Side-chain replacements in a minibinder against a Bacillus DNA glycosylase

The target was the G:T/U mismatch-specific DNA glycosylase from Bacillus.

Target sequence: MDILGEMKQMYMYEAILDILAKNGPASISSICQEMNQLNSLHQSVEKTIQPSQVKTAITRKKDLFKMKENVVFIDPEKDIQSLLVNICLGLGPQLTFSVDFVKNRFVFFEWNLDSTKVSTNKISPPKNGGNLEIFKKDLYRIRIWDWEGEYHPQGIVLDGPSWSIKLVTMGKVYQSEGHQHFPKDWKSLCRGLSKLTGIDLN

Starting minibinder sequence: MKKRKITFRFSFEDGTVKEAELDLDKGTAIRGDIEFIDEDEDFDDSDEDILMDIEKFFDDGVVVSVRVSEDGKVKIKIRRRKRR

Folding the sequences together gives this model.
Amino acid sequence: MDILGEMKQMYMYEAILDILAKNGPASISSICQEMNQLNSLHQSVEKTIQPSQVKTAITRKKDLFKMKENVVFIDPEKDIQSLLVNICLGLGPQLTFSVDFVKNRFVFFEWNLDSTKVSTNKISPPKNGGNLEIFKKDLYRIRIWDWEGEYHPQGIVLDGPSWSIKLVTMGKVYQSEGHQHFPKDWKSLCRGLSKLTGIDLN
Amino acid sequence: MKKRKITFRFSFEDGTVKEAELDLDKGTAIRGDIEFIDEDEDFDDSDEDILMDIEKFFDDGVVVSVRVSEDGKVKIKIRRRKRR
Repeated sequence: MDILGEMKQMYMYEAILDILAKNGPASISSICQEMNQLNSLHQSVEKTIQPSQVKTAITRKKDLFKMKENVVFIDPEKDIQSLLVNICLGLGPQLTFSVDFVKNRFVFFEWNLDSTKVSTNKISPPKNGGNLEIFKKDLYRIRIWDWEGEYHPQGIVLDGPSWSIKLVTMGKVYQSEGHQHFPKDWKSLCRGLSKLTGIDLN
Repeated sequence: MKKRKITFRFSFEDGTVKEAELDLDKGTAIRGDIEFIDEDEDFDDSDEDILMDIEKFFDDGVVVSVRVSEDGKVKIKIRRRKRR
């Protein structure tokens, strides 16, 4: 089904997240109408989406979606607002990414503590940023809120990379940190950050 | 004896870049397109939206505070943390 090399198919639940994030709480029929309007504007062929398909997608993601009085909304504890990422590459530069999905802004900065007085660029940030909405979907796909609070080796460790994240949602703040140890989807987060910022994280 | 210098480079979504360089041991700015805040002043707690508000702690008790506001202004404060 999918065309290799172009496989970036948006899952239906992601489209629902986008609609709810933009329009706020909505009925299943309203969500369905919005999805079909978007398909028409993009001239997607004759894939009329039915309300039952929307309901099924919502039901399969009960940890993301809540319903009250026939109105669907994003679980506040999963309604992603911002992400702060810190990465320390040992003796190299320290990196901080601040992404604000509400303001549709990000800033990346590099800390460099050395004896030279000139700026040393190992990373070339883009002139124009990438797509924050795509990056937000990367965070949902890796279920970043499920990460453990700490990822540390047993015993004493002197060197090696360390990292931290702070995920802010409407209803909860999640924090994770680690040293030399990483969550399973760490590389996926790094690829998302690289696509967003143009920074080569590996 | 080596001087500790810290270089900041800020990159924004619109391609804007700002740089700064601090002498961490003297607690002074060497250069930069940023505003330095005196140790005993606040960042001005107005209703202004903040993109980034972080601190970096160093072993000798020096603390570097960085605040980036919605309009892209970068403010940096250097202070020494007191210990008991």

Every structure here, and every gain, loss or tie in binding, was computed rather than measured.

1. The first variant was Phe10Val, in the binder's first strand, where phenylalanine lay against target Val107 and Phe109. It was predicted to gain affinity over the starting design and was carried forward. Valine touched only Phe109, while binder Glu70 formed a salt bridge with target Lys103 and binder Asp49 left that lysine. Perhaps the smaller side chain, well suited to a strand, let the surfaces settle together.

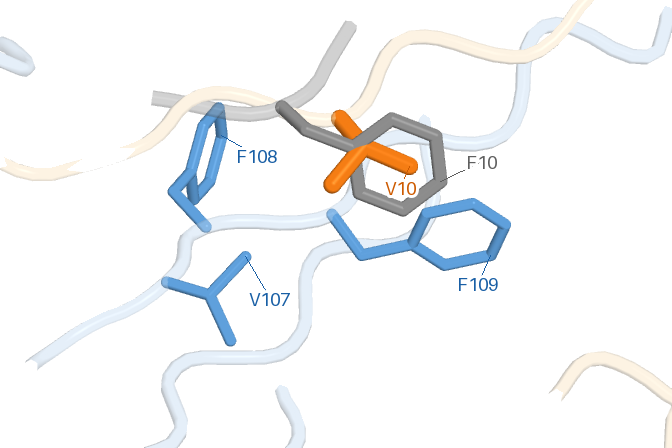
Phe10Val, with the old side chain in gray, the new one in orange, and target Val107, Phe108 and Phe109 in blue. The close-ups each come from a single predicted structure, whose polar contacts are dashed; the text follows the consensus of the predictions, so the two can differ.

2. Ile50Tyr changed a binder loop residue that only grazed target Lys103. Predicted affinity showed no real departure from the best design so far, so Ile50 stayed. Tyrosine also just brushed the lysine, which suggested that the extra bulk found little to rest against.

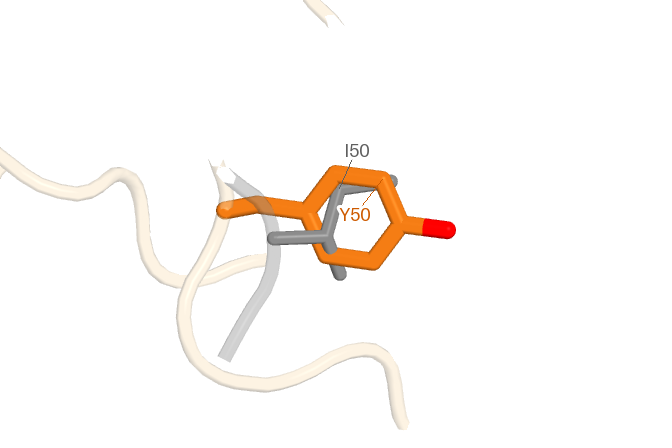
Ile50Tyr, with no target residue near enough to be drawn.

3. Next door, in the binder's fifth strand, Leu51Trp replaced a leucine that touched target Arg105 and Val107. The modelled association was stronger than in the best design so far, and the replacement was kept. Tryptophan held both contacts, reached target Asp100, Lys103 and Phe106, and hydrogen-bonded to Asp100. Its broad ring probably covered more of this patch, where even charged residues offer nonpolar stems.

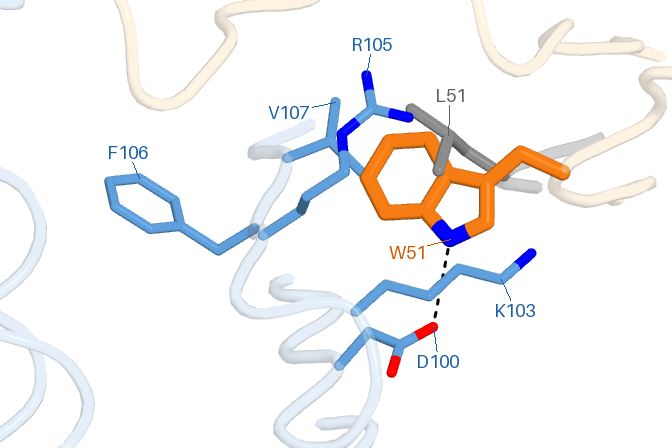
Leu51Trp, with the old binder overlaid on the new pose, beside target Asp100, Lys103, Arg105, Phe106 and Val107.

4. Ser11Trp/Glu13Ile/Trp51Tyr changed three binder residues together. Ser11, in the first strand, shared a backbone hydrogen bond with target Phe108; Glu13, in the following loop, bonded to the backbone of target Phe106 and formed a salt bridge with Arg105; and Trp51 covered the patch just described. The interface was predicted to become much weaker, and the variant was dropped. The binder sat differently, with Trp11 reaching target Glu110 and Pro125, Ile13 lacking the glutamate's polar bonds, and Tyr51 touching only Arg105 and Val107. Those losses plausibly mattered, but no single replacement could be blamed.

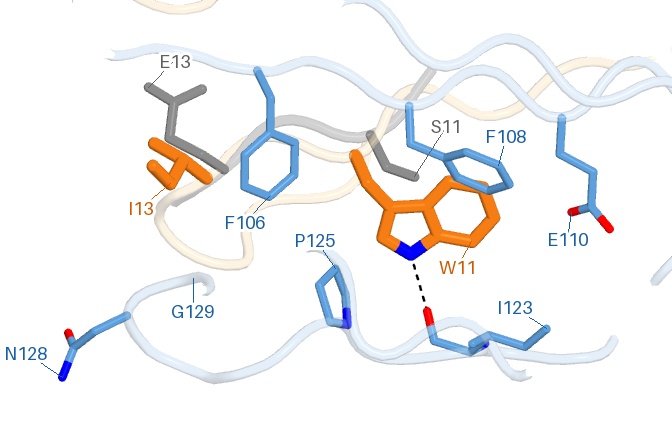
Ser11Trp and Glu13Ile, with target residues including Phe106, Phe108, Glu110 and Pro125.

5. Arg9Tyr removed a first-strand arginine that held target Glu110 through both a backbone hydrogen bond and a salt bridge. In the model, this appeared to leave the binder far worse at binding, so Arg9 stayed. Tyrosine paired with target Phe108 instead, and binder Lys5 took over from Thr7 opposite target Asn112. The strand had slipped by two residues, suggesting that the charge pair helped set its register.

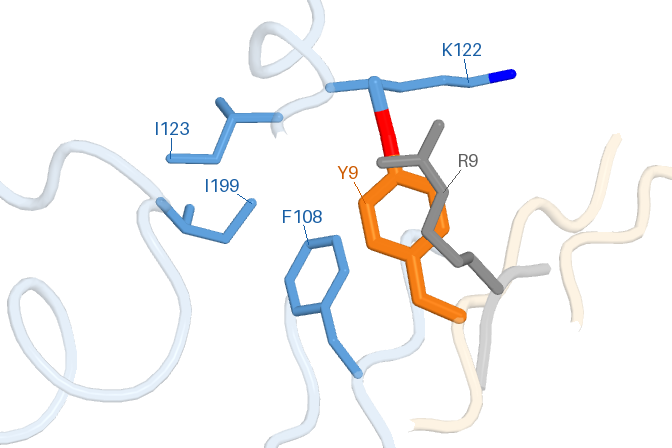
Arg9Tyr, with the old binder overlaid on the new pose, near target Phe108, Lys122, Ile123 and Ile199.

6. Ser11Asp put a charge where serine had rested against target Phe108 and bonded to its backbone. This variant was expected to bind far less avidly than the best design so far and was set aside. Aspartate kept those contacts and even added a salt bridge to target Lys122, although binder Trp51 lost its hydrogen bond to target Asp100. The contacts did not readily explain so large a drop; partly burying a carboxylate may have been costly.

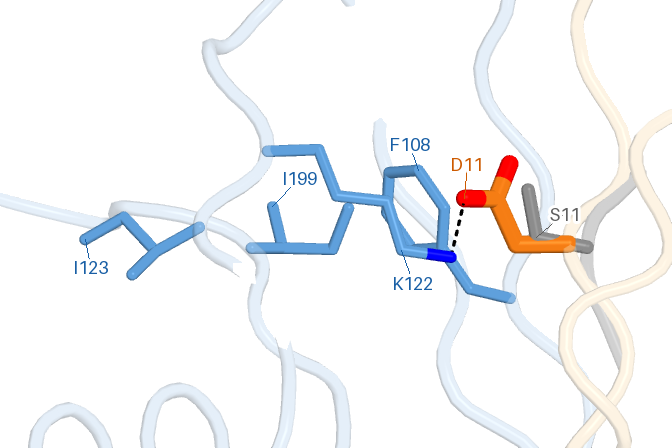
Ser11Asp, with target Phe108, Lys122, Ile123 and Ile199.

7. Asp14Leu altered a binder loop residue with no lasting contact to the target. The variant was predicted to lose a great deal of affinity and was not kept. Leucine reached target Pro126, but binder Glu13 lost a hydrogen bond to target Phe106, and binder Trp51 lost its bond to target Asp100. Aspartate may have shaped the loop so that its neighbour could engage.

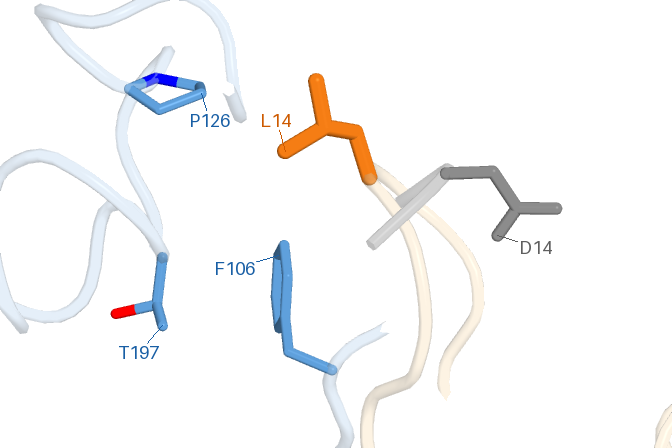
Asp14Leu, with target Phe106, Pro126 and Thr197.

8. Trp51Asp put a short acid in place of the ring spanning target Asp100, Lys103, Arg105, Phe106 and Val107. Computed affinity declined from the best design so far, and tryptophan was retained. Aspartate formed a salt bridge with Arg105 but touched none of the others, and binder Met52 and Val68 came away from target Phe109. A charge pair apparently could not make up for broad coverage.

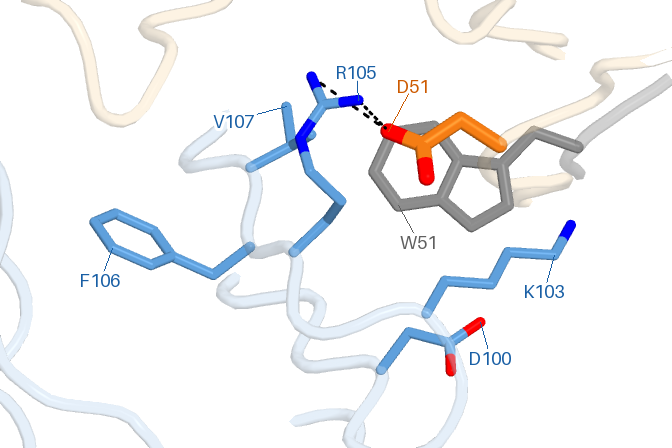
Trp51Asp, with target Asp100, Lys103, Arg105, Phe106 and Val107.

9. Glu13Lys/Ile34Val/Met52Val reversed the charge facing target Arg105, trimmed a loop residue with no stable target contact, and shortened a fifth-strand methionine touching target Ser98, Val107 and Phe109. Modelled binding was about as strong as in the best design so far, which stayed unchanged. Lys13 lacked the salt bridge but made backbone hydrogen bonds with target Phe106 and Gly129 and touched Leu132. Val52 met only Phe109, and Val34 remained uninvolved. A tie like this could have hidden opposing effects.

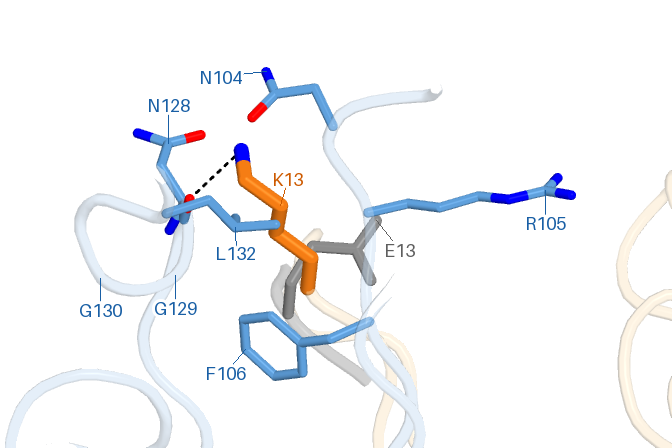
Glu13Lys, with target residues including Arg105, Phe106, Gly129 and Leu132.

10. Trp51Glu exchanged the tryptophan lying across target Asp100, Arg105 and their neighbours for an acid longer than aspartate. The interface was predicted to become weaker, so Trp51 stayed. Glutamate touched only Arg105, without a salt bridge. Taken together, the two acids suggested that this site favored a large ring over a negative charge, despite the basic residues nearby.

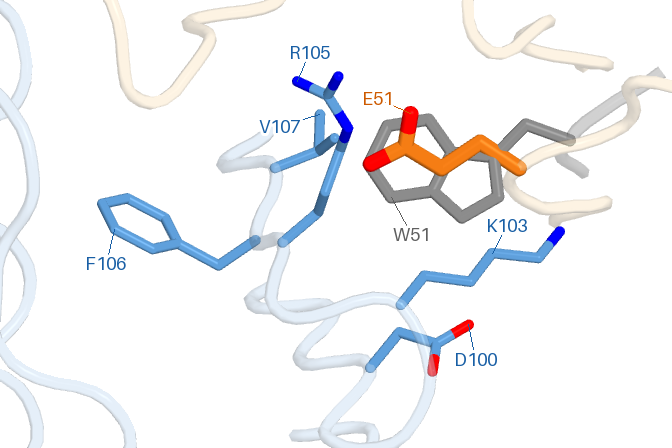
Trp51Glu, with target Asp100, Lys103, Arg105, Phe106 and Val107.

11. Glu13Leu/Gly15Ser/Lys56Leu replaced the glutamate that held target Arg105 and Phe106, a second-strand glycine with no regular partner, and a fifth-strand lysine that hydrogen-bonded to target Gln94 and lay against Trp111. In the model, the binder appeared much worse at binding, and none of the three was kept. Ser15 reached target Pro125 and the leucines still touched Phe106 and Trp111, but the bonds to Arg105 and Gln94 were gone. Those polar losses were a likely cause, though their shares could not be separated here.

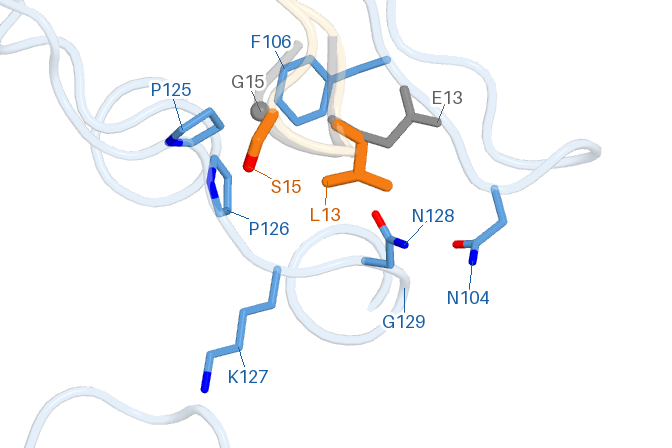
Glu13Leu and Gly15Ser, with target residues including Phe106, Pro125 and Pro126.

12. Further along the fifth strand, Phe58Arg replaced a ring resting on target Leu113. The variant was expected to bind less avidly than the best design so far and was dropped. Arginine still touched Leu113, while binder Phe8 lost contact with target Phe109. A charged side chain was probably a poorer partner for leucine than the nonpolar ring had been.

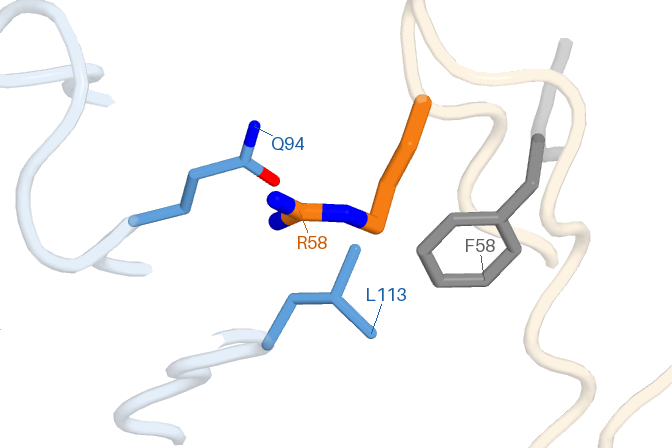
Phe58Arg, with target Gln94 and Leu113.

13. Glu13Val changed only the loop glutamate that bridged to target Arg105 and bonded to the backbone of Phe106. The prediction was a large loss of affinity, so Glu13 stayed. Valine remained against Phe106, but the salt bridge and hydrogen bonds disappeared, including the one between the backbones. A side chain branching so near the main chain may have disfavored the loop shape needed for that pairing.

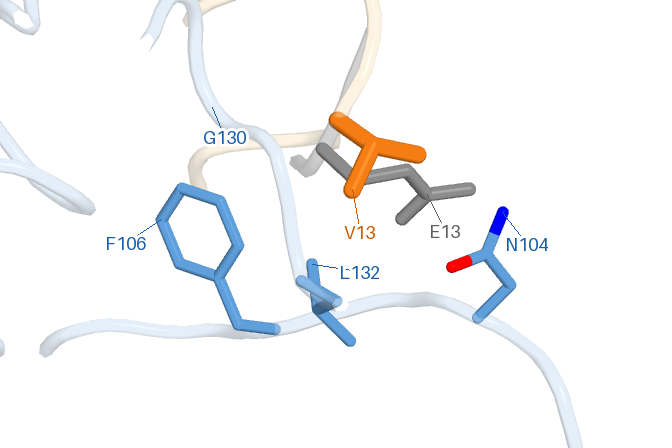
Glu13Val, with the old binder overlaid on the new pose, near target Asn104, Phe106, Gly130 and Leu132.

14. Glu13Leu, now on its own, replaced the same partner of target Arg105 and Phe106. Estimated affinity fell below that of the best design so far, and glutamate again stayed. Leucine lost the salt bridge but kept the bond between backbones at Phe106 and touched target Gly130. That surviving bond, also seen with lysine, might explain why the decline was smaller than with valine.

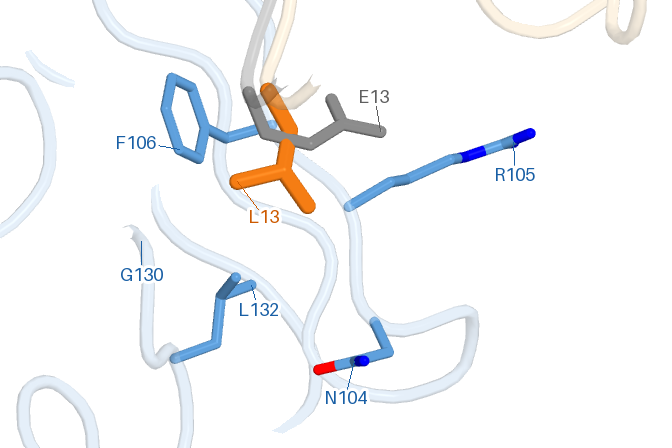
Glu13Leu, with target Asn104, Arg105, Phe106, Gly130 and Leu132.

15. Lys56Ile replaced the lysine that lay along target Trp111 and hydrogen-bonded to Gln94. Modelled binding was far weaker than in the best design so far, and the variant was set aside. Isoleucine kept the Trp111 contact but could not make the hydrogen bond. Lysine seemed to do two jobs here, offering a hydrocarbon stem to the ring and a polar tip to the glutamine.

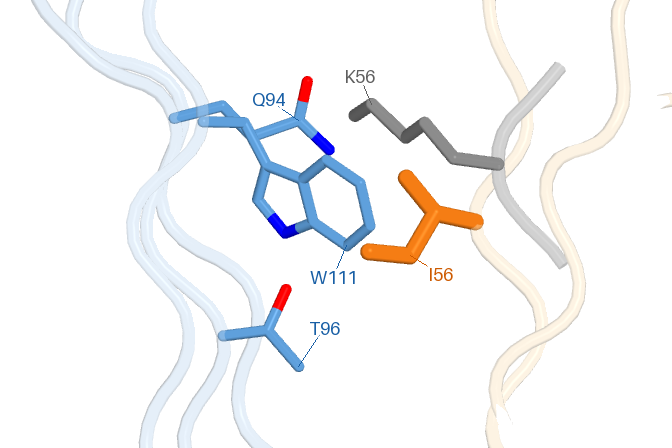
Lys56Ile, with target Gln94, Thr96 and Trp111.

16. Met52Val, this time alone, shortened the side chain touching target Ser98, Val107 and Phe109. The interface was predicted to become stronger, and this became the best design so far. Valine kept Ser98 and Phe109, and binder Ile6 gained a contact with target Asn112. A compact, less flexible residue may have steadied the strand. In variant 9, the accompanying replacements had presumably offset this benefit.

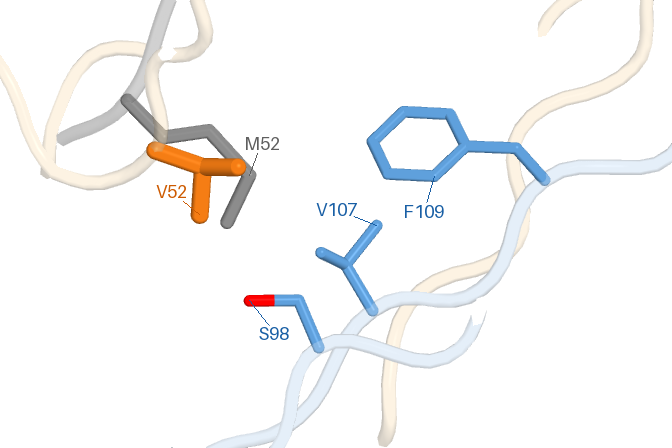
Met52Val, with target Ser98, Val107 and Phe109.

17. Phe8Val/Val10Ile/Ile54Phe redistributed bulk between the binder's first and fifth strands. All three old residues touched target Phe109, and Phe8 also met Trp111. In the model, the binder appeared better at binding, and all three replacements were kept. Val8 and Ile10 preserved their predecessors' contacts, while Phe54 spread across target Leu84, Thr96, Phe109 and Trp111. Binder Val52 and Val68 left Phe109, and Trp51 lost its hydrogen bond to target Asp100. The new ring's reach may have outweighed those losses, but the credit belonged to the set.

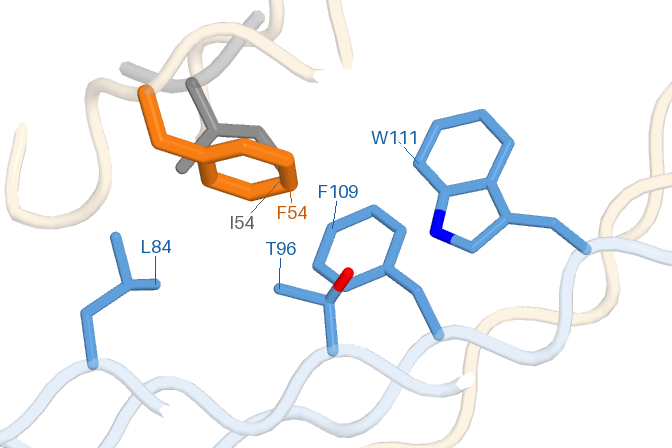
Ile54Phe, with target Leu84, Thr96, Phe109 and Trp111.

18. Ser11Val replaced the serine that touched target Phe108 and paired with its backbone. The variant was expected to bind about as well as the best design so far, so serine stayed. Valine made the same contacts. This position apparently worked mainly through its backbone, accepting either small, uncharged residue more readily than aspartate.

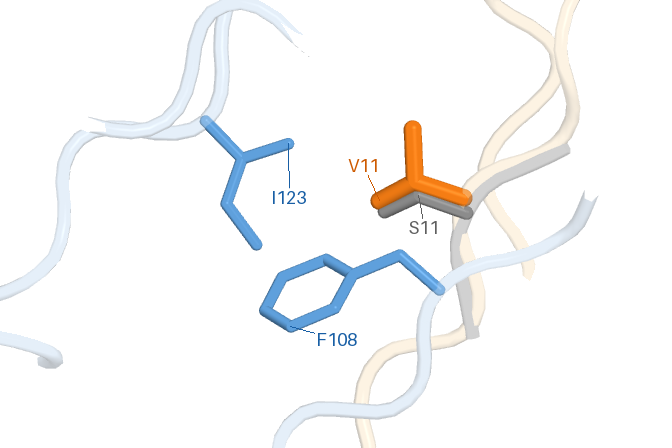
Ser11Val, with target Phe108 and Ile123.

The best design overall was variant 17, which differed from the start by Phe8Val/Phe10Ile/Leu51Trp/Met52Val/Ile54Phe. It was predicted to bind far better than the starting design, and its interface was modelled with confidence.

Final sequence: MKKRKITVRISFEDGTVKEAELDLDKGTAIRGDIEFIDEDEDFDDSDEDIWVDFEKFFDDGVVVSVRVSEDGKVKIKIRRRKRR

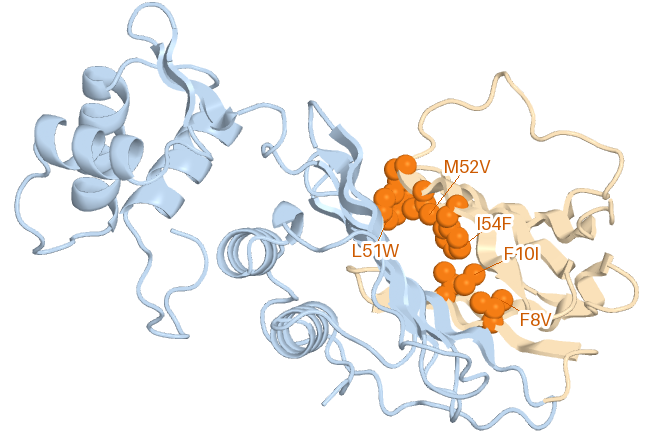
The final complex, with the target in pale blue, the binder in pale orange, and side chains that differ from the start as orange spheres.

So what did this target want from a binder? The predictions favored a strand paired along its own, with binder residues 7, 9, 11 and 13 bonded to the backbones of target Asn112, Glu110, Phe108 and Phe106. They preferred arginine at 9 opposite target Glu110, a small uncharged residue at 11, glutamate at 13 opposite target Arg105, and aspartate over leucine at 14.

Across the face of the target's sheet, they favored well-placed nonpolar bulk: tryptophan at binder position 51, valine at 52 and phenylalanine at 58. Around target Phe109 and Trp111, they preferred phenylalanine at 54 combined with smaller branched residues at 8 and 10. At 56 they favored lysine, which reached both target Trp111 and Gln94.

The predictions argued against acids at binder positions 11 and 51, tyrosine at 9, arginine at 58, and the purely nonpolar side chains tried at 13, 14 and 56. An added contact, even a salt bridge, did not by itself bring a predicted gain. The favored designs improved the nonpolar fit while keeping the strand pairing and the polar bonds of binder Arg9, Glu13 and Lys56.